# Mutational analysis of a nanobody designed against an MSS4 homolog

The target was the guanine nucleotide exchange factor MSS4 homolog from Pyroglyphidae. The site consisted mostly of loops, including a cysteine-containing stretch with acidic side chains.

Target sequence: MNEMNESKSDDVELLSNGNNRLDCRCKVTGCNSLIFRTDTAPLHRQEQKLPLGDHVDTISTFWRLDDVFKFENVTFTKETETENGKIKYLACCDCEYGPIGYQDVKNQICYVAIDRVKYSQPKNNDDHDS

Starting nanobody (VHH, 121 residues): QVQLQESGGGLVQPGGSLRLSCAASGRTISDYSVSWFRQAPGKEREFVAVARRGGRPAFYADSVQGRFTVSRDDAKNTVYLQMNSLKPEDTAVYYCAISDLPIGPGWFKYWGQGTQVTVSA

Initially, the binder's framework met target V28 to C31, while its complementarity-determining regions (CDRs) mainly engaged target C93 to G98. Numbering is sequential along each chain and follows no antibody scheme. Each step mutated the baseline, meaning the best binder up to that point. All structures and outcomes were computed predictions, and real binding may differ.

1. S33N+W107F was predicted to be a severe impairment. Binder S33 in CDR1 had hydrogen-bonded to target E96, and binder W107 in CDR3 had rested on target Y97 and G98. The variant could not be placed reliably on the target, and neither mutation could be blamed alone. The starting design remained the baseline.

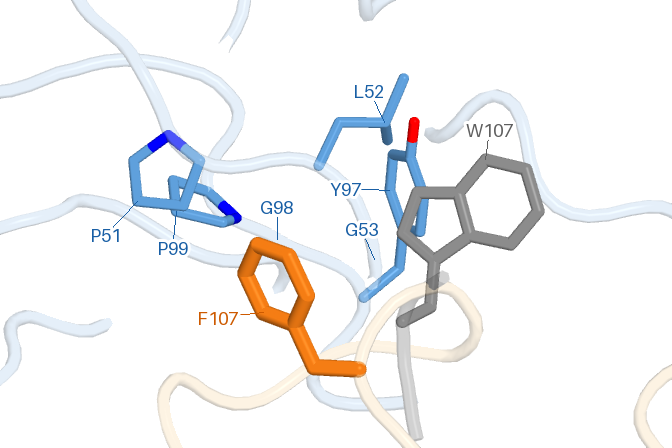
W107F near target P51, L52, G53 and Y97 to P99, with the old side chain in gray, the new one in orange and target residues in blue. The close-ups each come from a single predicted structure, whose polar contacts are dashed; some don't hold up in repeat predictions, and the text doesn't count them.

2. Applied to this binder, L101Y+W107F was predicted to be highly beneficial. In CDR3, L101 had contacted only target E96, whereas the tyrosine also lay against target T75 and T77 and hydrogen-bonded to T75. Binder F107 met target G53 in place of Y97 and G98, and framework A61 gained contact with target G30. A ring bearing a hydroxyl plausibly suited the partly polar threonine surface, although this step did not separate the two mutations. Both were carried forward.

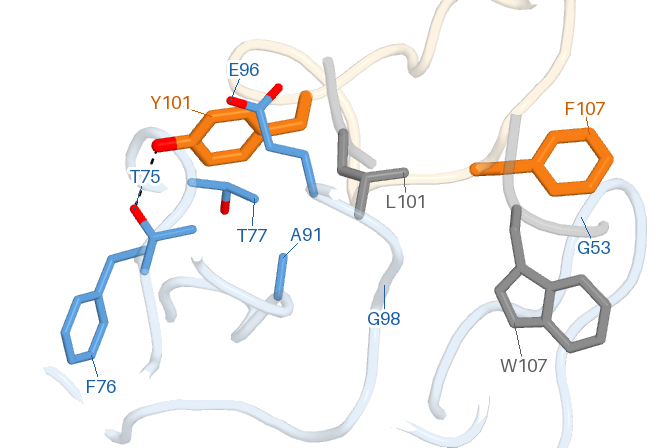
L101Y+W107F with target G53, T75 to T77, A91, E96 and G98.

3. R52H, compared with the baseline, produced tighter predicted binding. The CDR2 arginine had hydrogen-bonded to the backbone of target C93. Histidine bonded instead to the backbone of target D94 and to E96, against which it also packed. Binder F107 gained contact with target T77 and E96, and binder F108 with E96. The compact polar ring may have let CDR3 settle closer to the acidic loop. R52H joined the baseline.

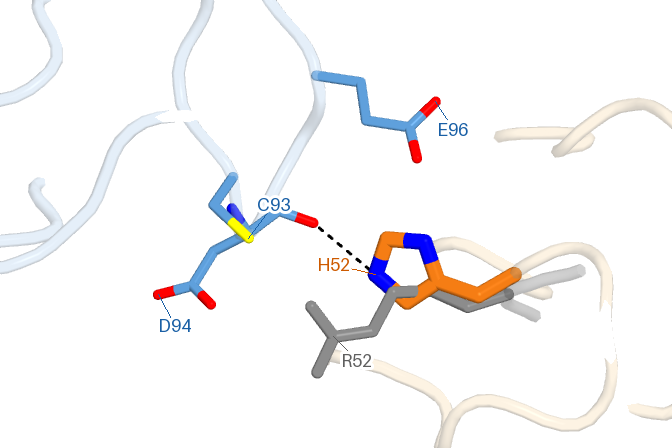
R52H with target C93, D94 and E96.

4. Here F107W sharply lowered predicted binding. Phenylalanine had nestled among target T77, A91 and E96 to P99, but the restored tryptophan reached only target L52 and Y97. Binder H52 also lost its hold on target E96. The larger indole probably fitted this surface less well, and F107 was retained.

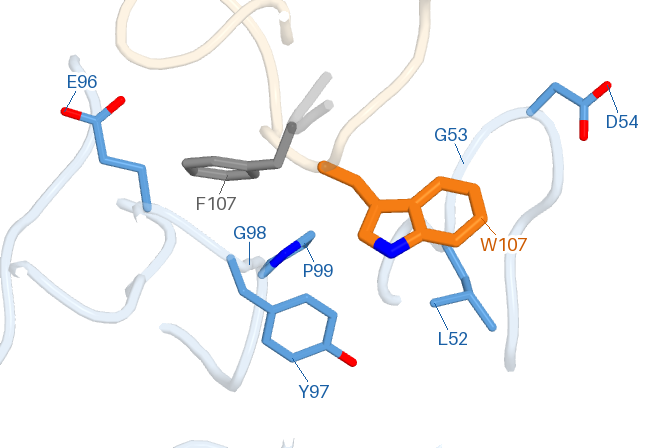
F107W with target L52 to D54 and E96 to P99.

5. F108R amounted to a large impairment in the model. The CDR3 phenylalanine had lain against target E96 and Y97, whereas arginine formed a salt bridge with target D54. Binder F107 picked up target Y89, but framework F47 left target V28, and the hydrogen bonds from binder H52 to target E96 and binder P102 to target K78 disappeared. The new charge pair apparently could not repay these losses, and the mutation was discarded.

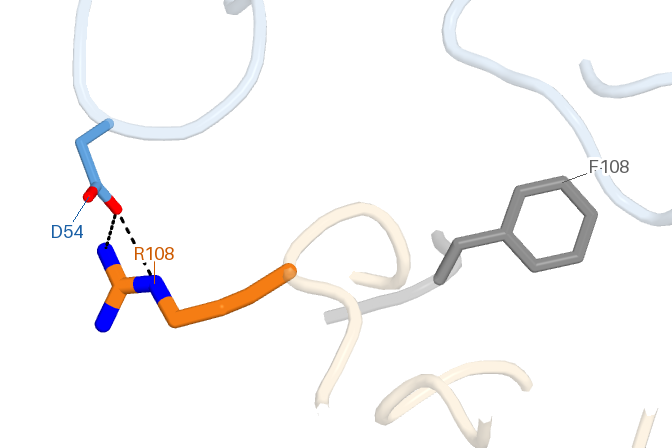
F108R with target D54, the old binder superposed on the new pose.

6. H52R+F59M was predicted to be strongly detrimental to binding. In CDR2, H52 had engaged target D94 and E96, while F59 had covered target C31 and D94. No dependable arrangement of the complex emerged. Undoing step 3 probably contributed, but the effect of the methionine could not be separated. Neither mutation was kept.

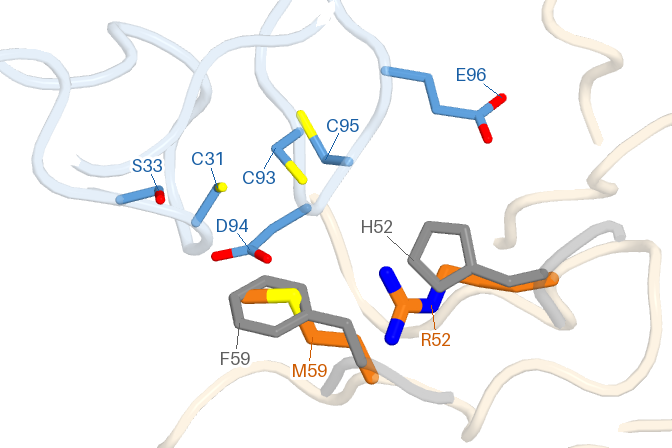
H52R+F59M with target C31, S33 and C93 to E96.

7. R56V gave looser computed binding than the baseline. The CDR2 arginine had leaned on target C93 and hydrogen-bonded to its backbone, while valine made no consistent contact. Valine's side chain cannot donate a hydrogen bond and was probably too short to reach the loop. Binder R56 stayed.

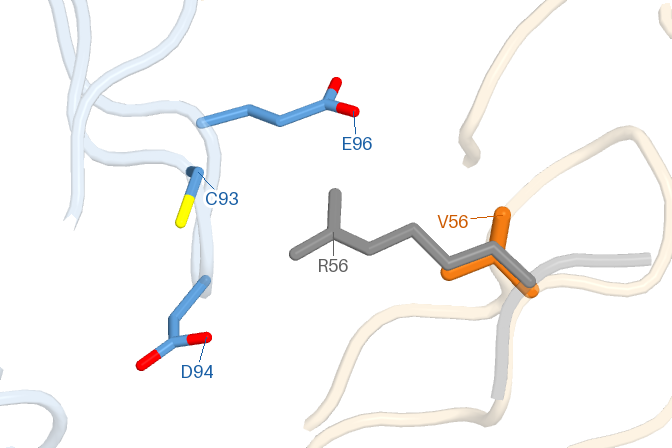
R56V with target C93, D94 and E96.

8. Here I103F raised predicted binding. The CDR3 isoleucine had lacked a stable partner, whereas phenylalanine settled against target K78. The long hydrocarbon portion of lysine offers a surface for an aromatic ring, which may explain a gain that came despite loss of the hydrogen bond between binder H52 and target E96. I103F was carried forward.

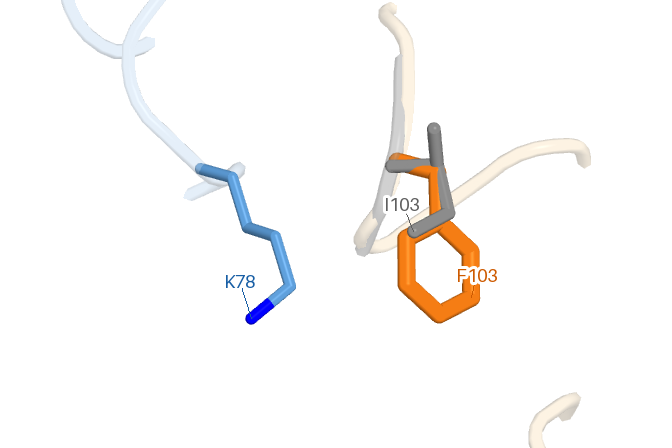
I103F with target K78.

9. For S33K, the prediction was a major impairment. Serine had hydrogen-bonded to target E96. Lysine packed against it, formed a salt bridge with it and bonded to the backbone of target C93. Binder V50 and S99 gained contacts, but binder H52 left target E96 and traded its bond to the D94 backbone for another bond to that residue. Framework F47 lost target V28. The long side chain seemed to disturb its neighbors despite its complementary charge, and it was rejected.

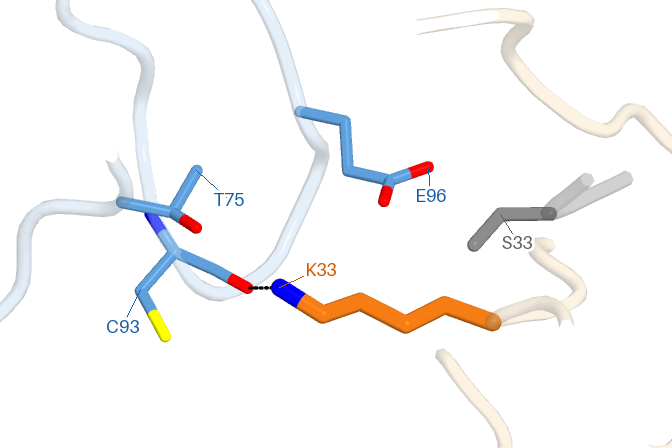
S33K with target T75, C93 and E96.

10. In this binder, S35R+F108S was expected to be very harmful to binding. Binder S35 had only grazed target C95, and binder F108 had covered target E96 and Y97. The variant's position on the target was too uncertain to interpret. Crowding by arginine and loss of the ring were both possible causes, and the baseline was unchanged.

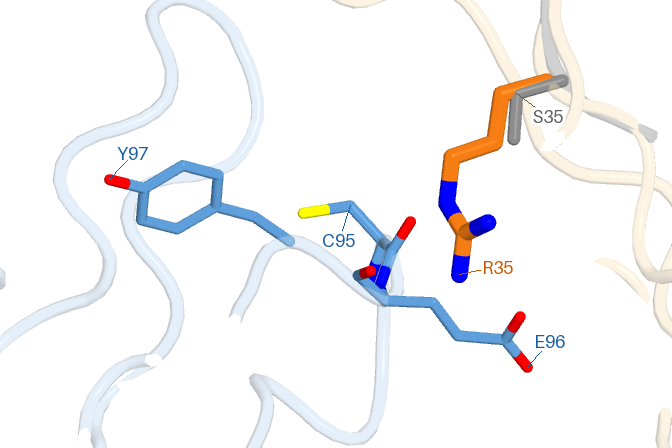
S35R with target C95, E96 and Y97, the variant superposed on the earlier design's pose.

11. Y101N produced much looser modelled binding than the baseline. Tyrosine had spanned target T75, T77 and E96, whereas asparagine held no lasting contact. Binder H52 and R53 gained interactions with target E96, and binder P105 with target A91. However, framework contacts with target V28 and G30 were lost, as was the backbone bond to target K78. A short polar group apparently could not replace the ring's reach and surface, so Y101 was kept.

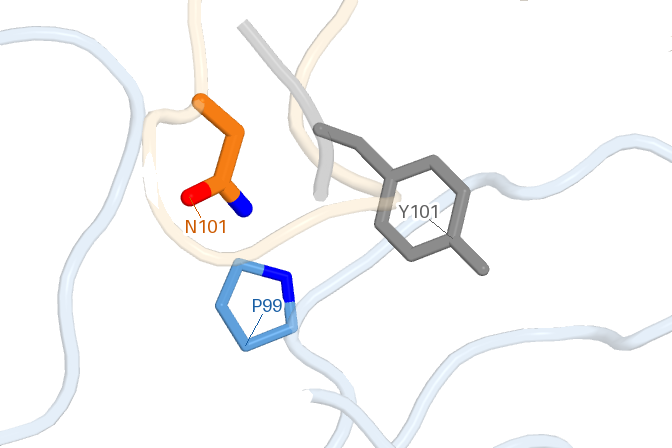
Y101N with target P99, the old binder superposed on the new pose.

12. F107W, now tested alongside binder F103, lowered predicted binding. Tryptophan preserved the contacts with target T77, A91, G98 and P99 but gave up E96 and Y97, and binder F108 also lost target E96. The penalty was smaller than in step 4, yet again suggested that the smaller ring fitted better. The mutation was dropped.

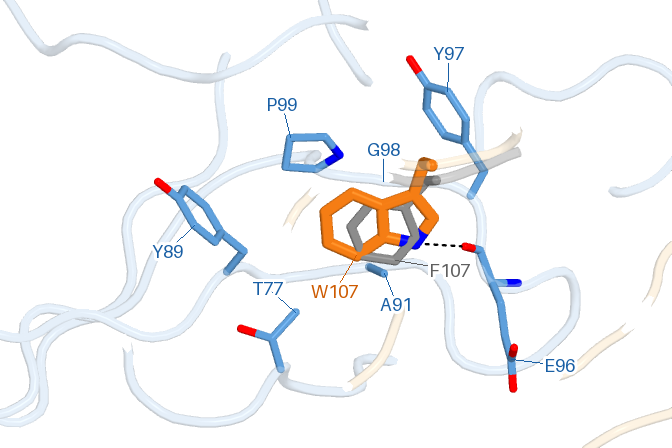
F107W with target T77, Y89, A91 and E96 to P99.

13. F103L+F107Y registered as a predicted impairment. Leucine still contacted target K78, but tyrosine left the surface around target A91 and E96 to P99 for target G53. Binder S99 and P105 gained contacts with target E96 and P99, respectively, while framework F47 lost target V28. The added hydroxyl may have been hard to accommodate, although a cost from leucine could not be excluded. The baseline stood.

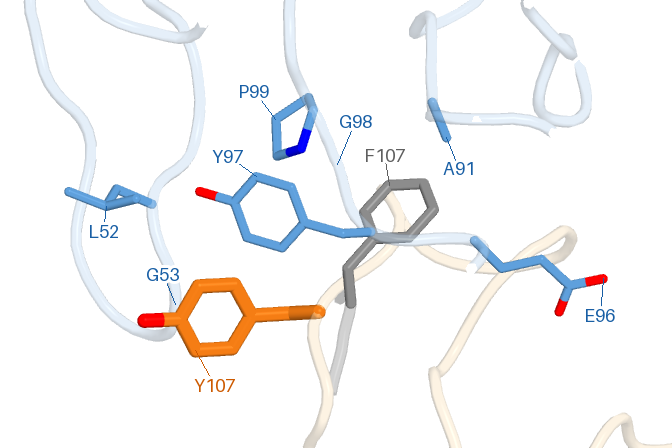
F107Y with target L52, G53, A91 and E96 to P99.

14. Applied to the baseline, P105T was predicted to be detrimental. The CDR3 proline had rested on target strand residues P51 and Y89, and threonine kept both while adding target P99. The contacts therefore did not explain the result, though proline's rigidity may have helped shape the loop. Binder P105 was retained.

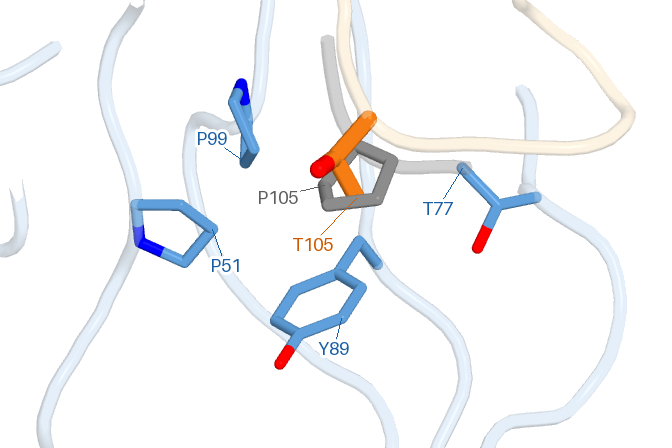
P105T with target P51, T77, Y89 and P99.

15. H52R+P105L yielded far weaker computed binding than the baseline. Arginine bonded to the backbone of target C93 in place of histidine's contacts with D94 and E96, and leucine met target T77 instead of P51 and Y89. Binder Y101 lost its packing against target T75, binder F107 left target T77, and the backbone bond to target K78 broke. CDR3 appeared to have shifted, through either mutation or both, and the pair was discarded.

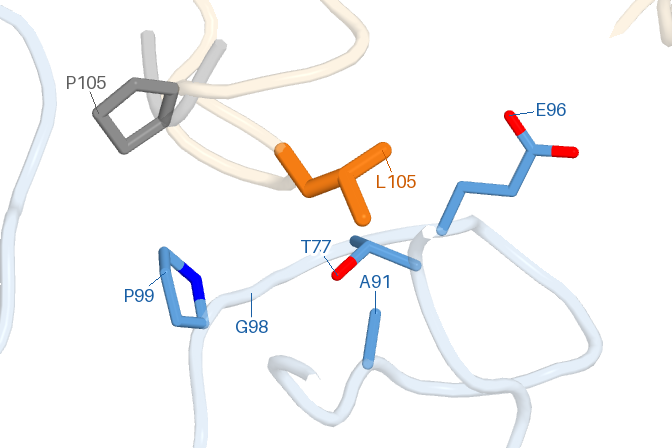
P105L with target T77, A91, E96, G98 and P99, the old binder superposed on the new pose.

16. Here S33L greatly reduced predicted binding. Leucine could not reproduce serine's side-chain hydrogen bond to target E96, and the model found no trustworthy placement for the variant. Together with the lysine and asparagine variants, the latter tested only in a pair, this suggested that the position needed to be both small and polar. Binder S33 remained.

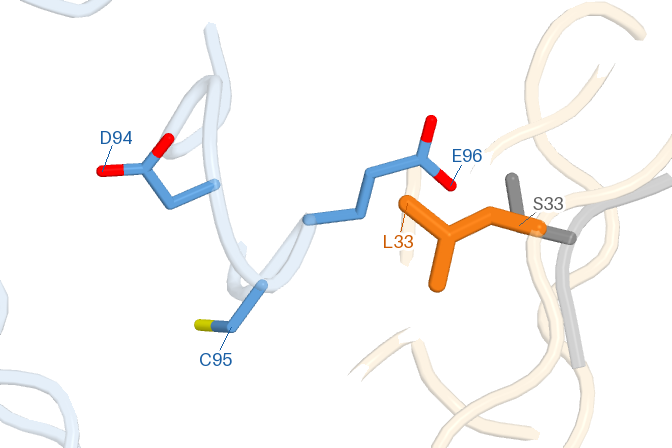
S33L with target D94, C95 and E96.

17. F108M was an impairment according to the model. Methionine maintained phenylalanine's contact with target E96 but not with Y97, while binder H52 regained its hydrogen bond to target E96. A flexible hydrophobic chain seemed only a partial substitute for a ring beside the target tyrosine, and it was not adopted.

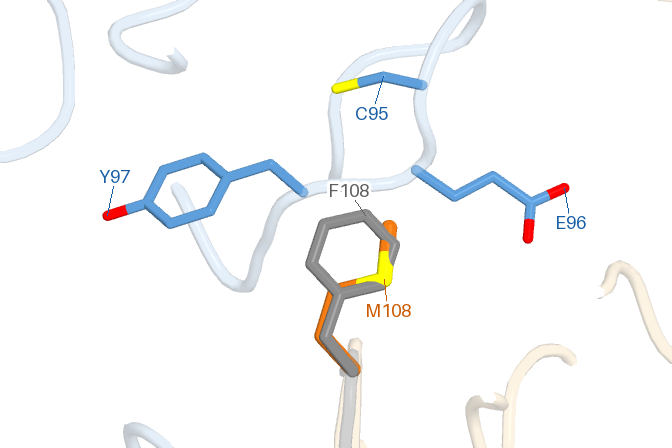
F108M with target C95, E96 and Y97.

The best design was the baseline established in step 8. It carried R52H+L101Y+I103F+W107F, had a confidently modelled interface and was predicted to bind far better than the starting nanobody.

Final sequence: QVQLQESGGGLVQPGGSLRLSCAASGRTISDYSVSWFRQAPGKEREFVAVAHRGGRPAFYADSVQGRFTVSRDDAKNTVYLQMNSLKPEDTAVYYCAISDYPFGPGFFKYWGQGTQVTVSA

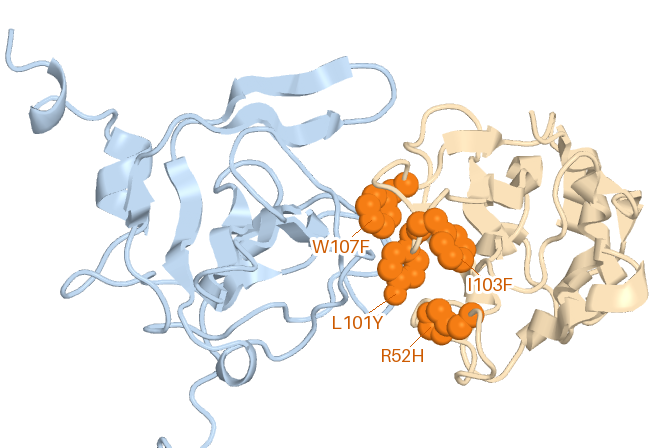
The final complex, with the target in pale blue, the binder in pale orange and side chains that differ from the start as orange spheres.

Overall, the predictions favored an aromatic CDR3, with Y101 against target T75 and T77, F103 on target K78, F107 among target T77, A91 and E96 to P99, and F108 beside target Y97. Binder P102 supplied a backbone bond to target K78, and proline was preferred at binder position 105. Framework E44, E46, F47 and A61, together with CDR2 F59, held the target loop from V28 to C31, although none was tested alone.

At the acidic target loop from C93 to E96, the predictions favored a binder with a small hydrogen-bonding serine at 33, a compact histidine at 52 and a long arginine at 56. They argued against enlarging binder residues 33 or 107, shortening 56, or removing the rings at 101 and 108. Positive charges at binder positions 33 and 108 were also disfavored, even though each formed a salt bridge with the target.